# Substitutions in a minibinder against a lipopolysaccharide-assembly protein

The target is a lipopolysaccharide-assembly protein from Candidatus Cloacimonadota, or possibly one domain of it: MFLRPLSFIFITTFFCTSCCIYSFSGVSTGIKSIYIPTFENESLKYGLEDTFTKSVIDAFIEDNRLKVSEKSNADAVLLITITSYKRTPYTYDESENVKEYKIEISANVVLKKFGSDEEIFKQSNFNEWATYYPETEEEENGIDKVAKKFADKIIRKLLESW

The starting minibinder has 79 residues: QEDFEEVVREFIELFEEASREYGLDKAQDFFQEEFQNYIEEMREENPGGDKEDFRKFVKIFREYFHKLMKRLKKEKKNQ

The predicted pose of the binder on its target:
């Protein structure tokens, strides 16, 4: 298979070069650090901004490709506005009581490079959801699930080509 | 400022009626969605306008609603 040997050589050479580039900058944008101010919250659900901001910061720290830093030392800023919070019935038991609630969050997400007008990433209606069982869980448990999924999705979407 | 107080007052009255009729949890779920629809409509009607004033309005409204929810939850516990 001639393509496999050629691909192996190309990948090996590219990895050596990429290791050096990785050491000095982010994968695709030259960004090494990110400022993450507290999210804006346009919903009527109190406290989402703190929960979600913390979850996203924790996800960036765990991922470790970008350093979370103060505004004065950051290469870019992540601006997130929570635009909606919805809790709706998702499934019902045999007696037509709610068995599961769905919590759904929508947000506007913008990643901007400092010193430039460049928006590195922009998405409206950035959505995530989870369910919880009201018999055994509180609404806050459902919110924590959504915040975790949201943070994981932010990492995937912002850094998927990095 | 007068427009903010009138809108907030009207919203509070409607919310309290809904809370009495359907219960606090259902009223909260419904009004979270209605507020989002209201915000979207305001943006569509004023696309290039007063972004800063809009943000202030949303923040003030959310603070009033939070205080209302604290009061109503406390009153429900004291029933």
């Amino acid at each position: 298979m001639f393509l496999r040997p050629l691909s192996f050589i190309f990948i090996t050479t590219f990895f050596c070069t990429s290791c050096c580039i990785y050491s000095f900058s982010g994968v695709s944008t030259g960004i090494k650090s990110i400022y993450i101010p507290t999210f804006e919250n346009e919903s009527l659900k109190y406290g989402l901004e703190d929960t979600f901001t913390k979850s996203v910061i924790d996800a960036f720290i765990e991922d470790n490709r970008l350093k979370v830093s103060e505004k004065s030392n950051a290469d870019a800023v992540l601006l997130i506005t929570i635009t909606s919070y919805k809790r709706t019935p998702y499934t019902y038991d045999e007696s037509e009581n709610v068995k599961e609630y769905k919590i759904e969050i929508s947000a506007n997400v913008v990643l901007k490079k400092f010193g430039s007008d460049e928006e590195i990433f922009k998405q409206s209606n950035f959505n995530e959801w989870a369910t919880y069982y009201p018999e055994t869980e509180e609404e806050e448990n459902g919110i924590d699930k959504v915040a975790k999924k949201f943070a994981d999705k932010i990492i995937r979407k912002l850094l998927e080509s990095w | 400022q007068e427009d903010f107080e009138e809108v907030v007052r009207e919203f509070i009255e409607l919310f309290e009626e809904a809370s009495r009729e359907y219960g606090l949890d259902k009223a909260q779920d419904f009004f979270q969605e209605e507020f989002q629809n209201y915000i979207e409509e305001m943006r569509e009607e004023n696309p290039g306008g007063d972004k800063e004033d809009f943000r202030k309005f949303v923040k003030i409204f959310r603070e009033y609603f939070h205080k209302l929810m604290k009061r109503l939850k406390k009153e429900k516990k004291n029933q």

The site combines a target loop, E40 to Y46, with a strand, T83 to R87. The loop places hydrophobic L44 between acidic E42 and basic K45. The binder's second and third helices cover this area, gathering F35, F61 and F65 around the leucine, with polar side chains nearby.

All structures and binding effects here are computed, not measured. Each design is built on and compared with the reference, the best design so far.

## R43E/R62V/F65I

This design is predicted to bind more weakly than the start, which remains the reference. Reversing the charge at binder position 43 removes a salt bridge to target E42. Valine at 62 gives up arginine's salt bridge to target E49 and its hydrogen bonds to the N41 and S43 backbone. Binder I65 still meets target L44, and the binder shifts position. The polar losses are a plausible cause, though their effects cannot be separated.

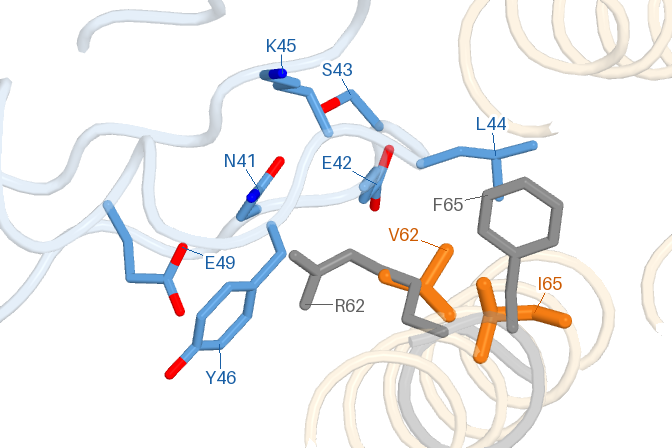
R62V and F65I near target N41 to Y46 and E49, with old side chains gray, new ones orange and target residues blue. Only one of the repeated predictions is pictured each time, with dashes for its possible hydrogen bonds; a bond that most other predictions lack is treated as absent in the text.

## D29N/R43A/V58M

Together these substitutions are expected to hurt badly. The binder can no longer be placed reliably, so its new contacts are unknown. In the reference, binder D29 and R43 pair with target R87 and E42, respectively, and binder V58 rests against that glutamate. Neutralizing both charges may remove attractions that orient helix 2.

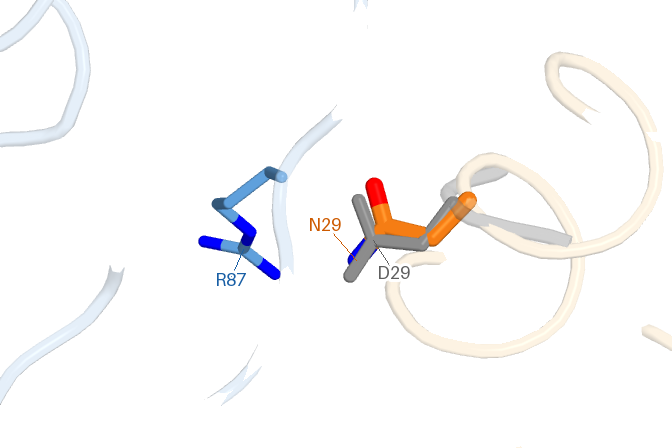
D29N beside target R87, with the variant overlaid on the reference pose.

## Q32Y/N46H/F65Y

Predicted binding weakens with Q32Y/N46H/F65Y. Binder Y32 keeps glutamine's target neighbors, L44, K45 and Y85, and binder Y65 stays against the leucine. Position 46, in a binder loop, has no lasting contact before or after. A hydroxyl at 65 may suit the hydrophobic cluster poorly, but this design does not isolate it.

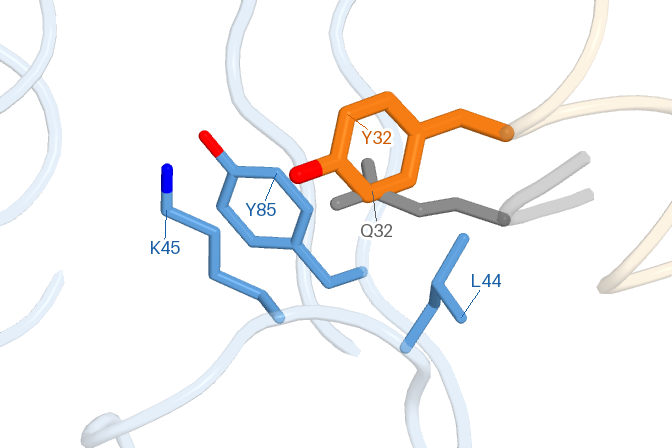
Q32Y with target L44, K45 and Y85.

## V58I

With V58I alone, the binder is predicted to bind more tightly, and this design becomes the reference. Both side chains reach from helix 3 to target E42, and no new partner appears. Isoleucine keeps valine's branched shape and adds a carbon, so it may fill the space beside the glutamate more completely.

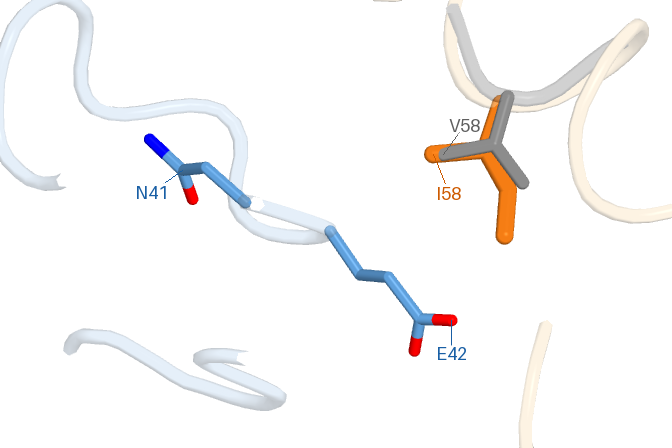
V58I next to target N41 and E42.

## Q32H/R43V/R62M

This combination is predicted to bind much more weakly, and its placement is uncertain. In the reference, binder Q32 and R62 hydrogen-bond to the target loop's backbone, while the arginines at 43 and 62 pair with target E42 and E49. Valine and methionine supply neither charge nor side-chain hydrogen-bond donors, which probably loosens the hold on the loop.

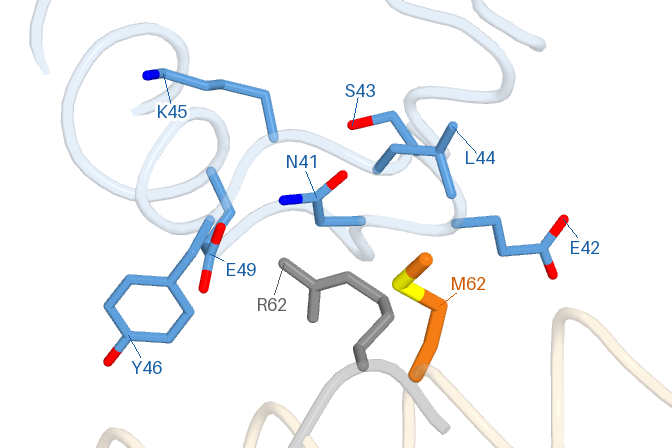
R62M alongside target N41 to Y46 and E49.

## F35K/H66M

A large drop in predicted binding follows F35K/H66M, leaving no dependable model of the complex. Binder F35 previously lay against target L44, and binder H66 against target Y46. Burying a charged lysine beside leucine would be costly, although the methionine may contribute too.

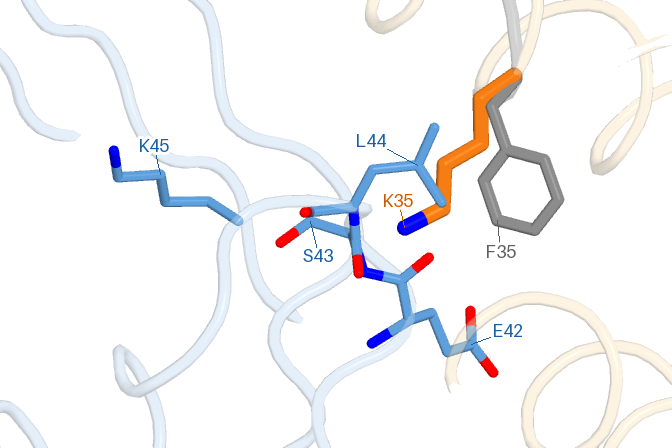
F35K superimposed on the reference pose, near target E42 to K45.

## R43K/F61H

The pair R43K/F61H is expected to help, and both join I58 in the reference. Binder K43 preserves the salt bridge to target E42, while histidine at 61 only grazes target L44, which phenylalanine contacted more fully.

Elsewhere, binder D25 gains a salt bridge to target R87, and binder Q36 a hydrogen bond to the backbone of target Y85. Binder R62 loses its pairing with target E49. The benefit may come from helix 2 settling better along the strand, but neither substitution can take the credit alone.

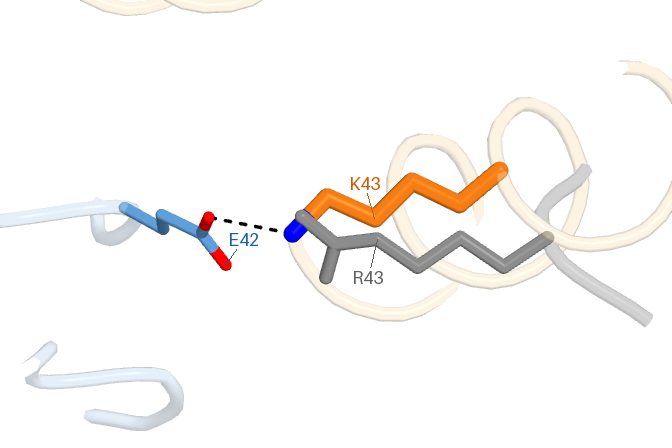
R43K beside target E42.

## D29V/K67E

Adding D29V/K67E gives a design predicted to bind more weakly. Binder position 29 trades its salt bridge with target R87 for a contact with target T88. Position 67 has no persistent target partner in either form. The lost charge pair is the likelier explanation, consistent with the earlier design containing D29N.

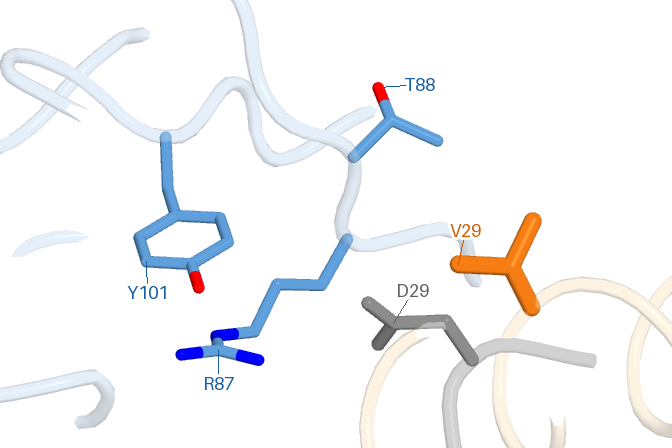
D29V among target R87, T88 and Y101.

## F35I

On its own, F35I is expected to hurt severely. Isoleucine still touches target L44, but binder F11 loses contact with that leucine, and binder Q36 loses its hydrogen bond to the target Y85 backbone. Hydrophobicity alone seems insufficient here: the flat ring may also hold neighboring side chains in position.

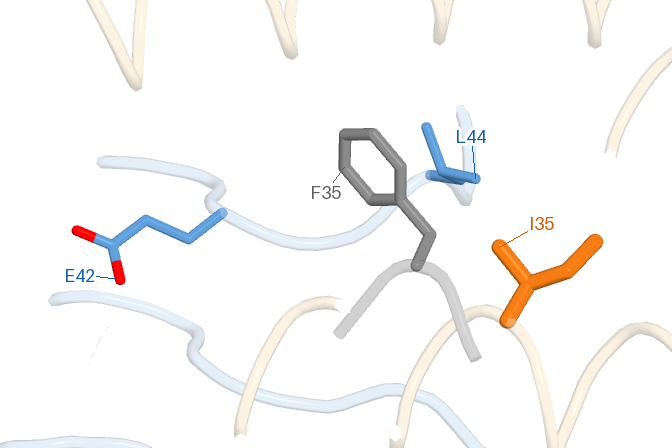
F35I with target E42 and L44.

## Q28M/F35V/F65R

Modelled binding is far weaker for this design, and no trustworthy bound arrangement emerges. Methionine replaces binder Q28, which hydrogen-bonded to target E139. Around target L44, one phenylalanine shrinks to valine and another becomes a charged arginine. Given the F35I result, damage to this hydrophobic cluster is a reasonable suspect.

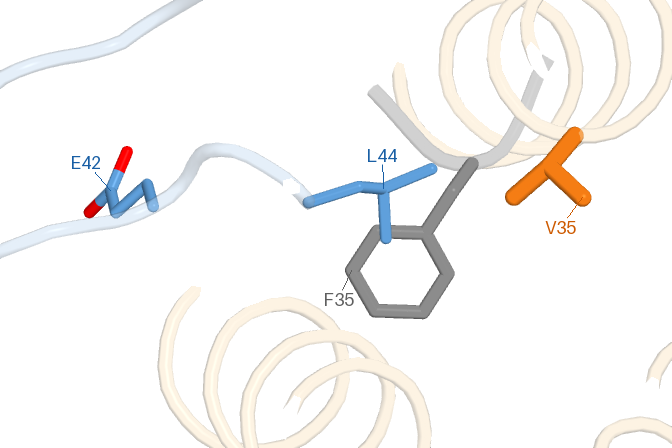
F35V near target E42 and L44.

## E33G/R55Y/H61F

These substitutions are expected to hurt, so the reference stands. Glycine at binder position 33 loses the contact with target K86 and may destabilize helix 2. Tyrosine at 55 exchanges a salt bridge to target E40 for contacts with target E40, E42 and T81, including a hydrogen bond to E42. The restored binder F61 leans on target L44 again. Added contacts evidently need not repay what is given up.

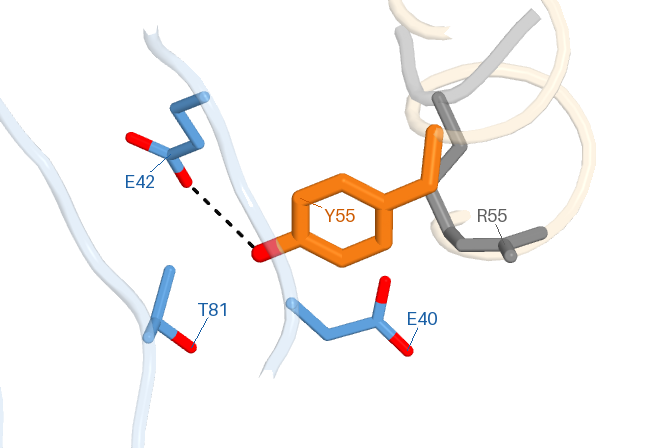
R55Y with target E40, E42 and T81.

## Q36E

The Q36E design is predicted to bind much more weakly, with its position on the target unresolved. Binder Q36 hydrogen-bonded to target S84 and the backbone of target Y85. Glutamate has nearly the same shape, but is charged and cannot donate hydrogen bonds. Either difference could make it a poor neighbor for the strand.

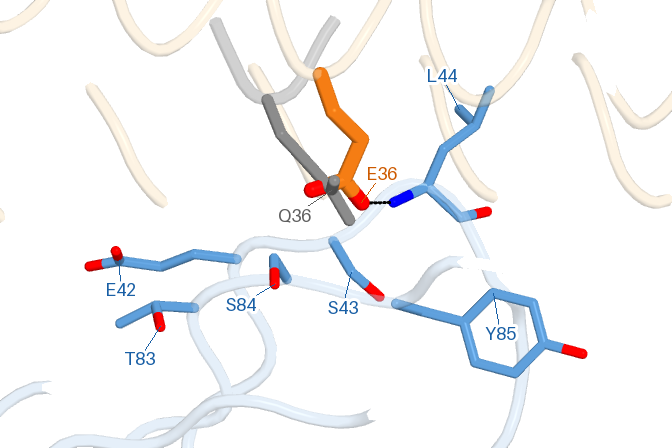
Q36E near target E42 to L44 and T83 to Y85.

## F35Y

Predicted binding falls sharply with F35Y. The tyrosine touches target S43 and L44, but along helix 2, binder D29, E33 and Q36 lose close contact with target R87, K86 and S43, respectively. Accommodating the extra hydroxyl may nudge the helix out of place, so an aromatic ring does not guarantee a fit.

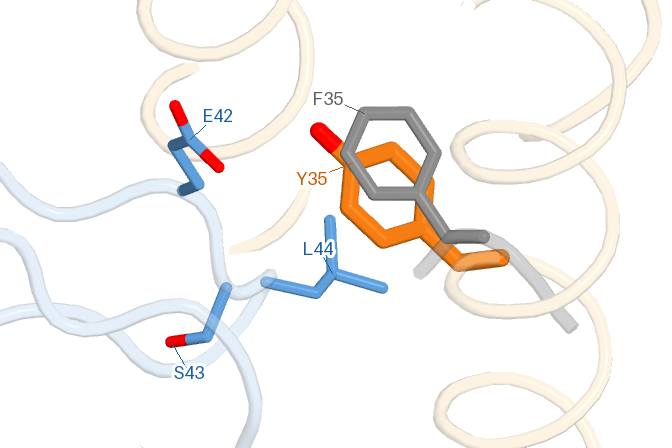
F35Y beside target E42, S43 and L44.

## F35H/R62W

This pair is expected to hurt greatly, and the complex is too uncertain to show new contacts. Histidine puts a smaller, polar ring at the position facing target L44. Tryptophan replaces the flexible arginine that hydrogen-bonded to the backbone of target N41 and S43. Either change could be responsible.

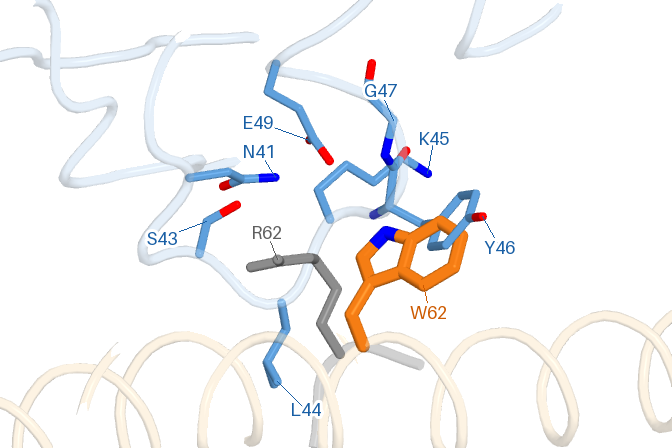
R62W overlaid on the reference pose, near target N41, S43 to G47 and E49.

## Q32Y/D50S/H66N

With Q32Y/D50S/H66N, the binder is predicted to bind more tightly, and all three are kept. Binder Q32 touched only target Y85 in the reference, whereas tyrosine spans target L44, K45 and Y85. Binder N66 maintains the contact with target Y46, and loop position 50 has no regular partner before or after. Binder F35 gains a contact with target S43, while binder Q36 loses its bond to the target Y85 backbone.

A ring linking loop and strand may explain the gain. However, Q32Y also appeared in a design with weaker predicted binding, so its companions or the background matter.

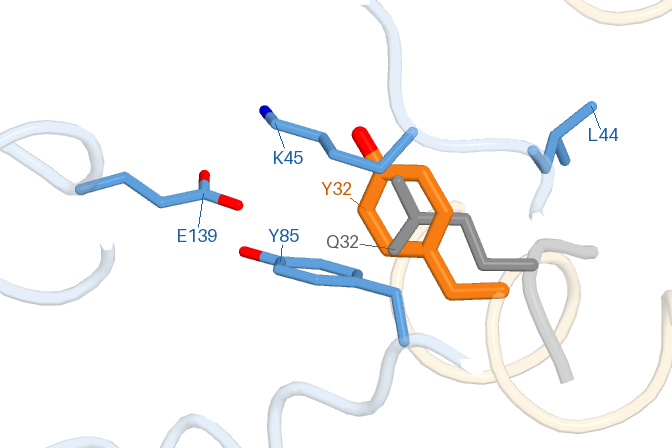
Q32Y among target L44, K45, Y85 and E139.

## The resulting design

The best design overall carries Q32Y/R43K/D50S/V58I/F61H/H66N: QEDFEEVVREFIELFEEASREYGLDKAQDFFYEEFQNYIEEMKEENPGGSKEDFRKFIKIHREYFNKLMKRLKKEKKNQ

It is predicted to bind far more tightly than the start, and its interface is modelled with confidence.

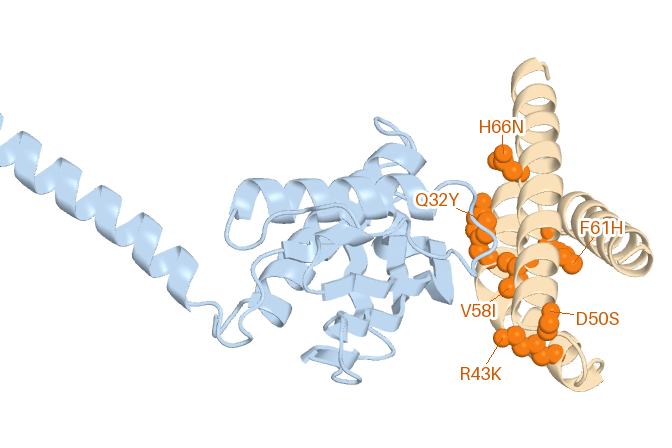
The whole final complex, with the target pale blue, the binder pale orange and side chains that differ from the start as orange spheres.

## What this target wants

The predictions favor a hydrophobic cluster around target L44, formed by binder F11, F35 and F65, with Y32 extending to target Y85. Phenylalanine at 35 is the clearest preference, since even isoleucine or tyrosine alone greatly weakens predicted binding. Isoleucine at 58, against target E42, is the only substitution predicted to help in isolation. Positions 61 and 66 accept histidine and asparagine, respectively, in the combinations tried.

Around the cluster, the predictions favor complementary charges and hydrogen bonds: binder D25 and D29 facing target R87, binder R55 facing target E40, and binder R62 donating to the loop backbone. Every design without a positive charge at binder position 43 fares worse, although all carry other changes and K43 has no steady contact in the final complex.

The predictions argue against replacing these charged residues with neutral or oppositely charged ones, and against changing F65, though that evidence comes from combined substitutions. Glutamate at binder position 36 is strongly disfavored on its own, even though the final design does without the contacts Q36 once made.